Recognition of a putative short-chain dehydrogenase/reductase by a nanobody

The target, a putative short-chain type dehydrogenase/reductase from Sphingomonadales: MFDFTGSHVLVTGGSSGIGAGIATAFLQAGARVIITGTRDTVEPELIPPGADYLPLRLHDRDSIHSLARELDKIDILVNNAGGTAVPEDFDAAIDANLKGVHALTTACLPLLAQSDHDGGGAVVTIASMMAIFGNSIFPGYSAAKAGLLLLTKSLAQQWGAKGVRINAVAPGPVRTRMTERYADDPAYGPATAQRMALGRWGTPEDIAGPTLFLASSAARFITGECLVASGGYMIAEA

The starting binder, a 114-residue nanobody: QVQLVESGGGLVQAEGSLRLSCLVSGDVPDDFSAGWYRQAPGKQREFVARISWSGNTKYADSVRGRFTISKDNSKKTLYLQMGSLQPEDTAVYYCRLLYRNIYWGQGTQVTVSS

Structure prediction before any mutation:
């Protein structure tokens, strides 16, 4: 669909789930891809064929600097790393999901500004429907994701004149290895699917397509935006 | 299987020079990306220098101007030329390669006497 031959892409949290789907799609489109995870190394089967893996811990500034040190050239940054914990530590959720994402993005922006990629350097941040809907279990994660949506607008304003586009994708429910027990549950799976106009759980590929689009030259006039890729999740009353 | 073997370490007087080598073996692209790290006793492993697949270099502030990293893609060998050595440079020096995962060598001891 898209051609990213010659492009250098960093996908954080790219060893599983949505991140692995995004990394795989960029590799299939001809890009050189680095993925990250929190461990120093990972099982080789978790690295999409042709990708390189580097550690990244978003709460750790030294980890962010170490990753940035490895980067020569970056045309596309996909901010997908992050997560939730139960019980949630609010400060830790903000540290990793908002402050760490901002620190990494800031470290990459000068390189992105020097990109010769068609359409300029691009950032695509993977937000969540939890940026839009509140919940009682993950108030910190939700606040961080909502913060990322406004941060997207602010960074797009700051870096647009330097040729960098900065956008977000907000996924709905997506079936991954970590969520398959819910998606495949005979009650919960169909109940969640009914909340989506498309009537099904998403796949990592459903998020990869919008992500590649926003990173491509086809999106050269799109910056500061959030594209909801949710199958129509909860767009109508009850 | 990717393997990294360092050599060239030893004892040297302050202000002296050493050249470290790291031989990369296994199925690795000719234009590999690699670097050097070091670990002094009781301290964490720290970055020294790296050279990317395209030849771009970066150095820790503590060694800039004194150390030079280079590589020979045809020999699959990474080098670290260390000059103006000081006792604070005493450490085990590790070669690090990035190819899918990170690979480490077993290290070579550098000891700088005053």
């Amino acid at each position: 669909m898209f051609d990213f031959t010659g492009s250098h892409v960093l996908v954080t949290g790219g060893s599983s789930g949505i991140g692995a789907g995004i990394a795989t799609a960029f590799l299939q489109a001809g890009a050189r891809v680095i993925i990250t995870g929190t461990r120093d190394t990972v099982e080789p089967e978790l690295i999409p064929p042709g990708a390189d893996y580097l550690p990244l811990r978003l709460h750790d500034r030294d980890s962010i600097h170490s990753l940035a040190r490895e980067l020569d050239k970056i045309d596309i940054l996909v901010n997908n790393a992050g997560g939730t914990a139960v019980p949630e530590d609010f400060d830790a959720a903000i540290d990793a999901n908002l402050k760490g994402v901002h620190a990494l993005t800031t470290a990459c922006l000068p390189l992105l500004a020097q990109s010769d990629h068609d359409g300029g350097g691009a950032v695509v941040t993977i937000a969540s429907m939890m940026a839009i809907f509140g919940n009682s279990i993950f108030p910190g994660y939700s606040a961080a994701k909502a913060g990322l949506l406004l941060l997207t607008k602010s960074l797009a304003q700051q870096w647009g004149a330097k040729g960098v586009r900065i956008n977000a994708v907000a996924p709905g429910p997506v079936r991954t290895r970590m969520t398959e027990r819910y998606a495949d549950d005979p009650a919960y799976g169909p109940a969640t699917a009914q909340r989506m106009a498309l009537g099904r759980w998403g796949t990592p590929e459903d998020i990869a397509g919008p992500t590649l689009f926003l990173a491509s030259s086809a999106a050269r006039f799109i910056t500061g935006e959030c594209l909801v890729a949710s199958g129509g999740y909860m767009i109508a009353e009850a | 299987q990717v393997q990294l073997v360092e050599s060239g370490g030893g004892l040297v007087q302050a202000e002296g020079s050493l050249r470290l080598s790291c031989l990369v073996s296994g199925d690795v692209p000719d234009d590999f990306s690699a670097g050097w790290y070091r670990q002094a006793p009781g301290k964490q492993r720290e970055f020294v220098a790296r050279i990317s697949w395209s030849g771009n270099t970066k150095y820790a502030d503590s060694v800039r101007g004194r150390f030079t990293i280079s590589k020979d893609n045809s020999k699959k060998t990474l080098y670290l030329q260390m000059g103006s050595l000081q006792p604070e440079d005493t450490a085990v020096y590790y070669c690090r390669l990035l190819y899918r995962n990170i690979y480490w060598g077993q290290g070579t001891q550098v000891t700088v006497s005053s």

The site ran from a target loop region (T41 to P48) across a strand (D52 to P55) to a helix end and the following loop (A68 to K73), beside H8 and R32. The binder's CDR3 lay along the first loop and the strand, while CDR2 faced target D72. Numbering is sequential along each chain and follows no antibody scheme. All structures and effects on binding were computed rather than measured. Each round edited the template, meaning the best design so far.

Round 1. What K58N+L98R+N101S produced was much weaker predicted binding. In the template, binder K58 hydrogen-bonded to the backbone of target A68, R69 and L71, binder L98 rested against target D52 and L54, and binder N101 bonded to the backbone of target V42. The variant could not be placed reliably, and no single edit could be blamed.

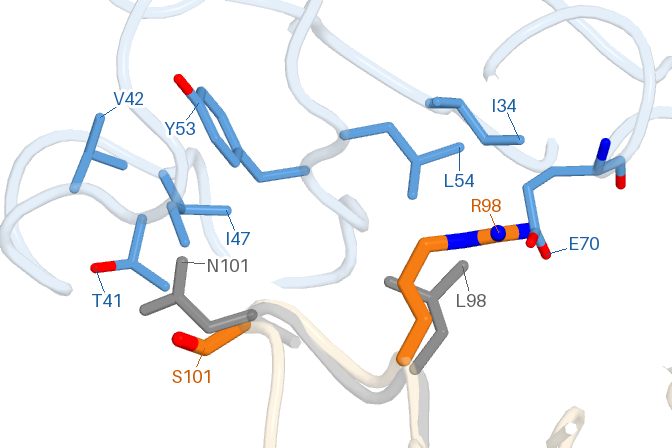
L98R+N101S on the template's pose near target T41, V42 and L54, with old side chains gray, new ones orange and target residues blue. Each close-up shows one of several predicted models, with close polar atoms joined by dashes; the description keeps to bonds found in a majority of the models.

Round 2. The modelled interaction between the target and the K58E+R100I+N101Y variant suffered badly. Its position was uncertain. Binder K58 and N101 were again replaced, as was R100, whose side chain had bonded to the backbone of target P44 and I47. Neither glutamate nor isoleucine can donate such bonds, which probably contributed.

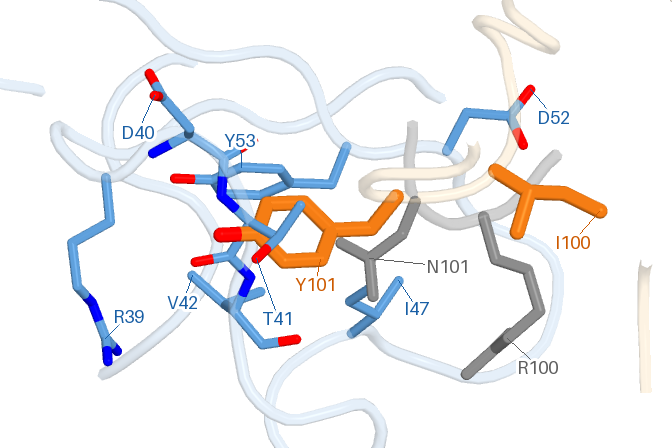
R100I+N101Y on the template's pose, near target V42, I47 and Y53.

Round 3. With R50W+Y99R+R100I, predicted binding went down sharply, leaving no dependable pose. Binder Y99 had only grazed target D52, but binder R50 had formed a salt bridge with target D72 and bonded to the backbone of target R69. The new arginine apparently could not make up for the two removed.

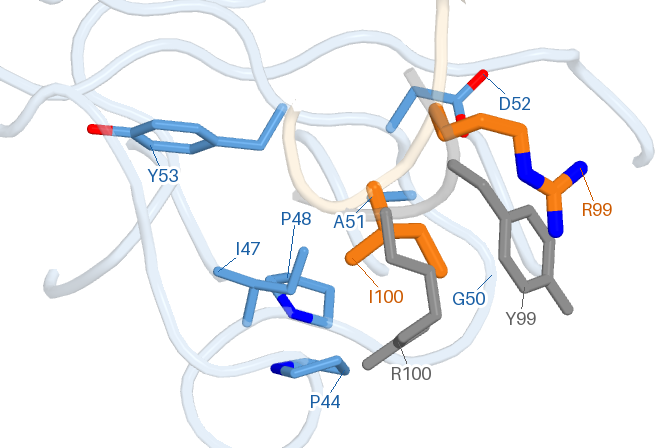
Y99R+R100I beside target P44, I47 and D52.

Round 4. The N56K+R100Y+N101M variant was predicted to lose much of its affinity. Binder N56 had leaned on target D72, while binder R100 and N101 had held the target loop through its backbone. Losing those hydrogen bonds was a plausible cause, though no trustworthy arrangement emerged to confirm it.

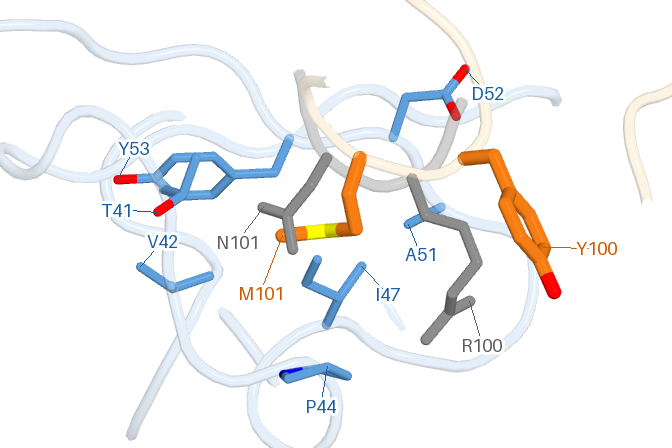
R100Y+N101M on the template's pose, near target V42, P44 and I47.

Round 5. As a result of K58W, computed affinity decreased steeply. This edit alone left the binder without a well-defined placement. Lysine's ammonium group suits the exposed carbonyls at a helix end, and a bulky, neutral indole presumably could not reproduce its bonds to target A68, R69 and L71.

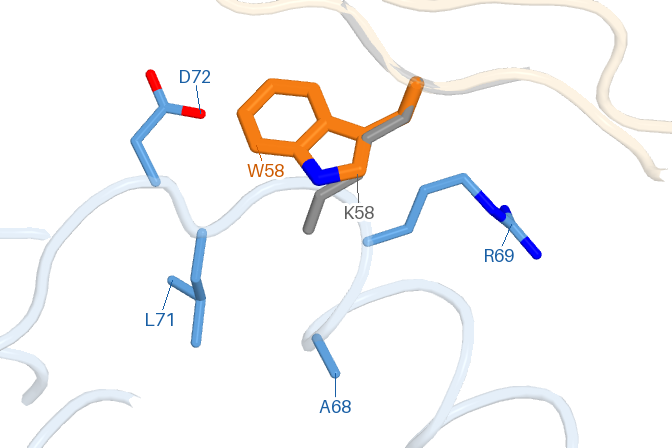
K58W on the template's pose, beside target A68, R69 and L71.

Round 6. What W53Y produced was essentially unaltered predicted binding. Like tryptophan, the tyrosine lay against target H8 and R32, and it added a hydrogen bond to that histidine. Other hydrogen bonds appeared, but binder R50 lost its salt bridge with target D72, perhaps offsetting them. The starting design remained the template.

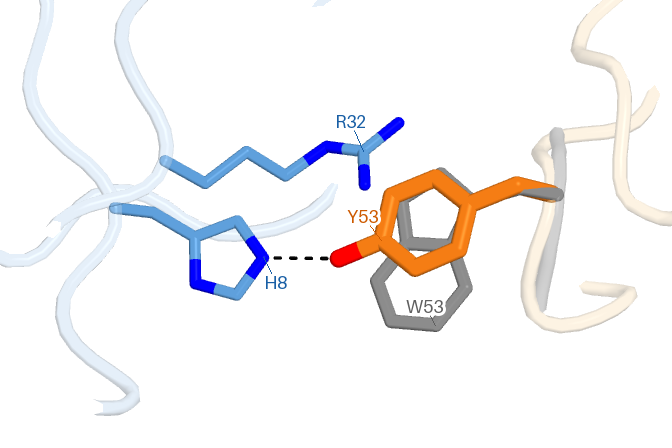
W53Y beside target H8 and R32.

Round 7. The predicted interaction of the A34G+K58Y+L98G variant with the target suffered heavily, and its geometry was unresolved. Binder A34 had made no lasting contact, whereas L98G removed a side chain from the target strand. Another aromatic replacement of binder K58 may have been damaging enough by itself, judging from round 5.

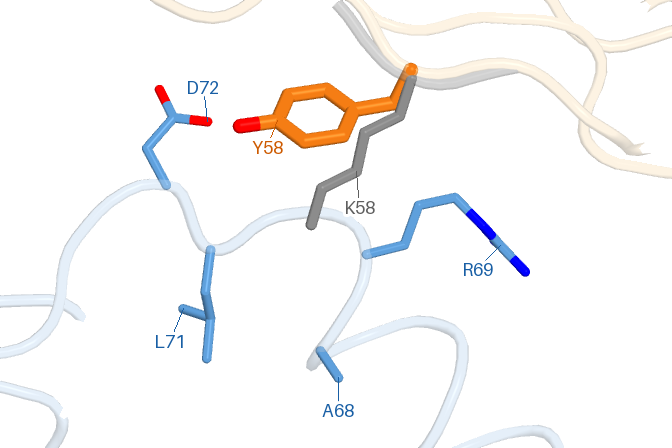
K58Y on the template's pose, beside target A68, R69 and L71.

Round 8. With W53Y+S54L+N56K, predicted binding went up. Binder Y53 hydrogen-bonded to target H8 and R32. Binder L54 gave up serine's bond to target D72, and binder K56 rested on that aspartate as asparagine had. Since W53Y alone had been neutral, the gain probably required at least one other edit, but the contacts did not reveal which. All three entered the template.

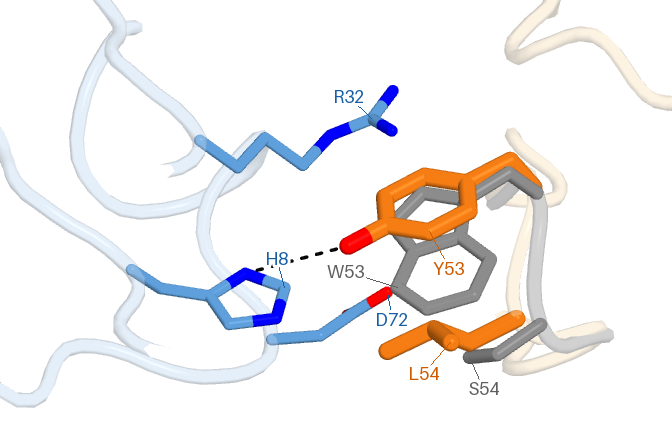
W53Y+S54L beside target H8, R32 and D72.

Round 9. The R50N+R96N+N101L variant was expected to lose a great deal of affinity. No credible complex emerged. The template's R50 and R96 had formed salt bridges with target D72 and E70, respectively, and short, neutral asparagines were probably poor partners for those acids. N101L also removed the group that bonded to target V42.

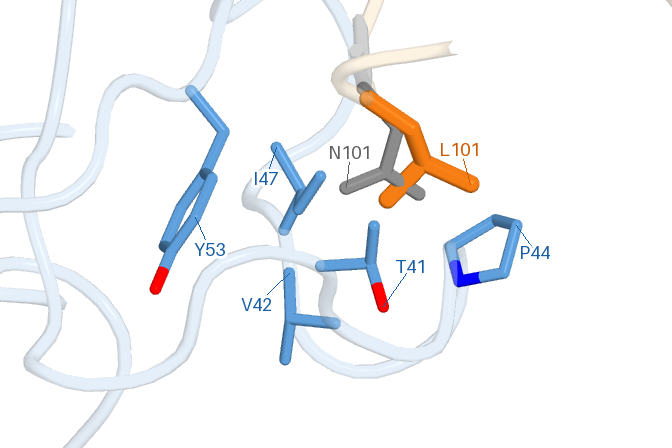
N101L beside target T41, V42 and I47.

Round 10. As a result of N101H, modelled affinity decreased greatly. Asparagine had sat against target T41 and bonded to the backbone of target V42; histidine did neither, lying against target I47 instead. The loop apparently needed the small amide's particular geometry, which a polar ring did not supply.

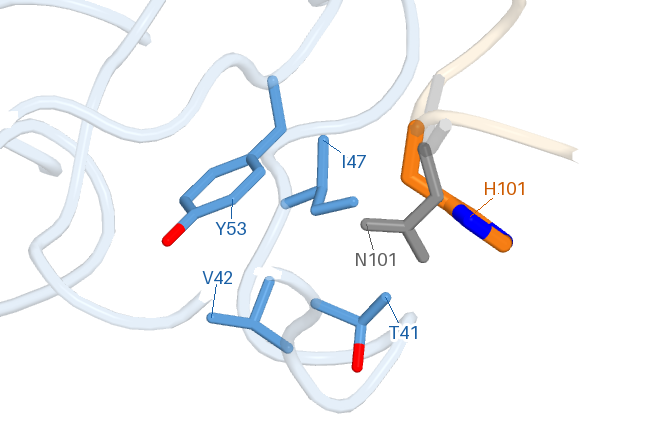
N101H beside target T41, V42 and I47.

Round 11. What R50S+L54V+Y99T produced was far weaker computed binding, with no settled pose. Binder L54 and Y99 had made only glancing contacts. Suspicion therefore fell on R50S, which removed the charge and reach needed for the salt bridge with target D72, although that edit was never tested alone.

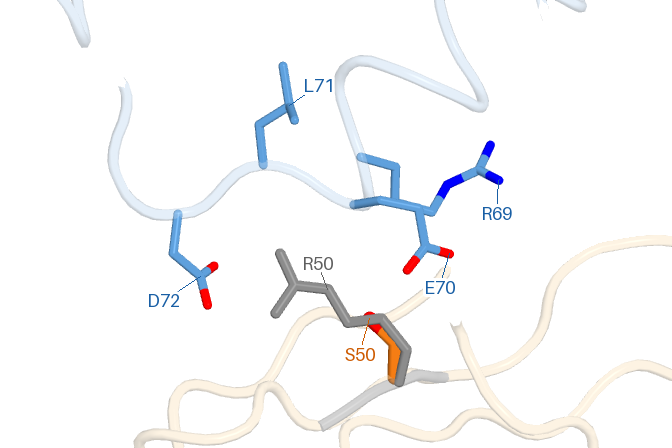
R50S on the template's pose, beside target R69, E70 and D72.

Round 12. The predicted interaction between the target and the S52G variant benefited. Serine's hydrogen bond to target D72 disappeared, but the backbone of binder Y53 and L54 now bonded to that aspartate, and binder R50 gained a bond to the backbone of target E70. Removing the side chain probably let CDR2 close around the carboxylate. S52G joined the template.

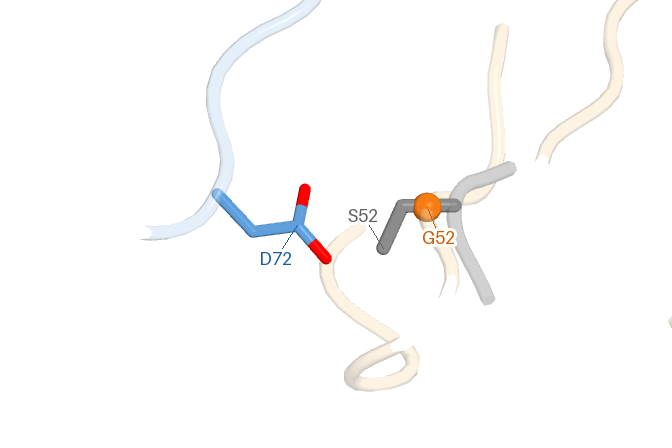
S52G beside target D72.

Round 13. With F32A, computed binding went up. Neither residue at this CDR1 position touched the target consistently, yet binder Y53 gained packing against target L71. The effect was presumably indirect, perhaps because removing the ring gave neighbouring loops room to settle. F32A was carried forward.

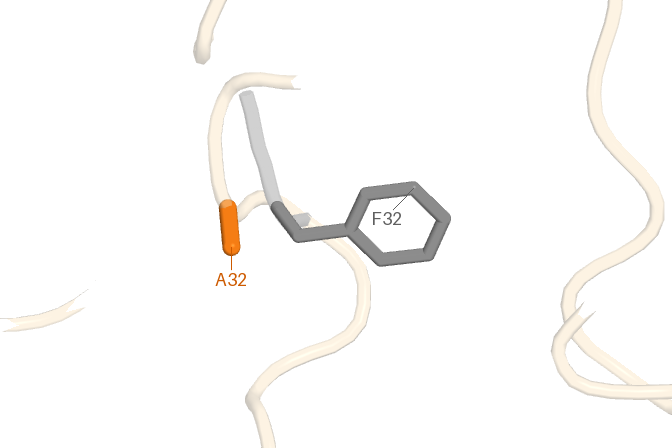
F32A in the binder, with no target residue near enough to be drawn.

Round 14. The R50I+Y53L+L98H variant was predicted to lose considerable affinity. Binder I50 still touched target E70 but lacked arginine's salt bridge and hydrogen bonds. Binder L53 kept its backbone bond to target D72 but no longer reached target H8, L71 or K73. A new bond from binder H98 to the backbone of target Y53 apparently could not compensate.

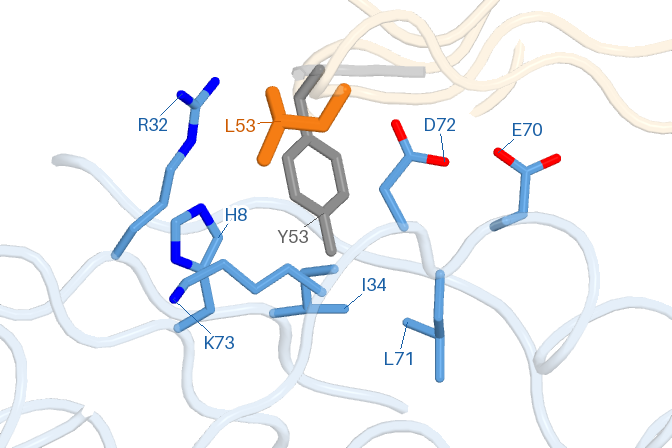
Y53L beside target H8, R32, L71 and D72.

Round 15. As a result of Y53N+L54E+Y99W, predicted affinity decreased sharply. Binder N53 only skimmed the target, E54 made no stable contact, and W99 remained peripheral. The backbone bonds from binder positions 53 to 56 to target D72 were lost, despite new interactions with target E70 elsewhere. Removing the ring and placing an acid near that aspartate may together have dislodged CDR2.

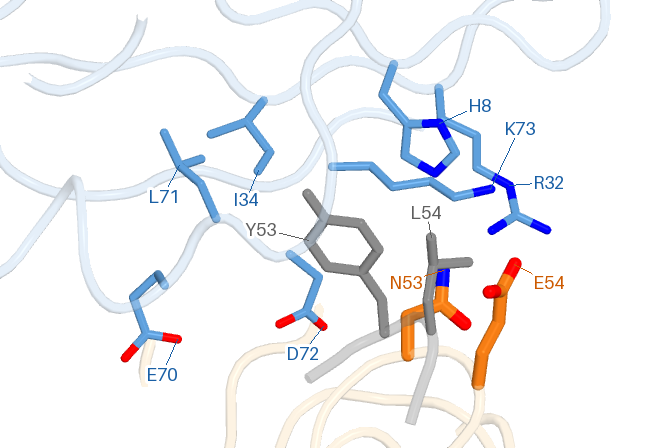
Y53N+L54E beside target H8, R32, D72 and K73.

The best design was the round 13 template, carrying F32A+S52G+W53Y+S54L+N56K. Its interface was modelled with confidence, and its predicted binding far exceeded that of the start.

Its sequence: QVQLVESGGGLVQAEGSLRLSCLVSGDVPDDASAGWYRQAPGKQREFVARIGYLGKTKYADSVRGRFTISKDNSKKTLYLQMGSLQPEDTAVYYCRLLYRNIYWGQGTQVTVSS

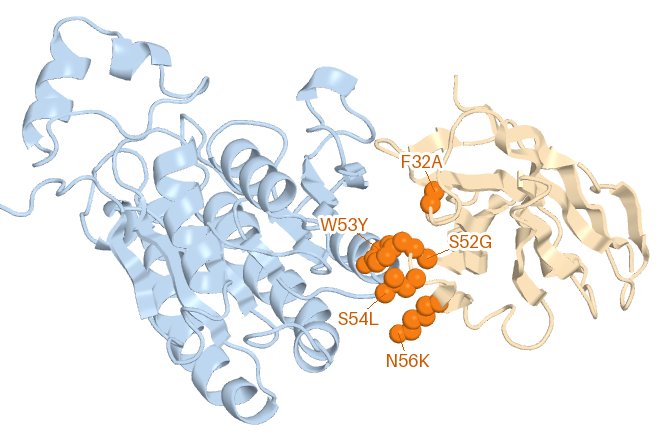
The final complex, with the target pale blue, the binder pale orange and side chains differing from the start as orange spheres.

The predictions favored a binder that supplied hydrogen-bond donors to the target's exposed backbone and positive charge to its acids. Single edits supported binder K58 at the helix end and binder N101 at target V42. Binder R50 and R96, paired with target D72 and E70, R100 on the loop and L98 on the strand also appeared important, but were changed only in combinations.

Around target D72, the predictions favored glycine at binder position 52 and an aromatic ring at 53, with leucine at 54, lysine at 56 and the CDR2 backbone holding the carboxylate. Alanine was preferred to phenylalanine at binder position 32. The changes to avoid were rings at binder positions 58 and 101 and, less certainly, loss of the interface arginines, a nonaromatic residue at 53 or an acid at 54.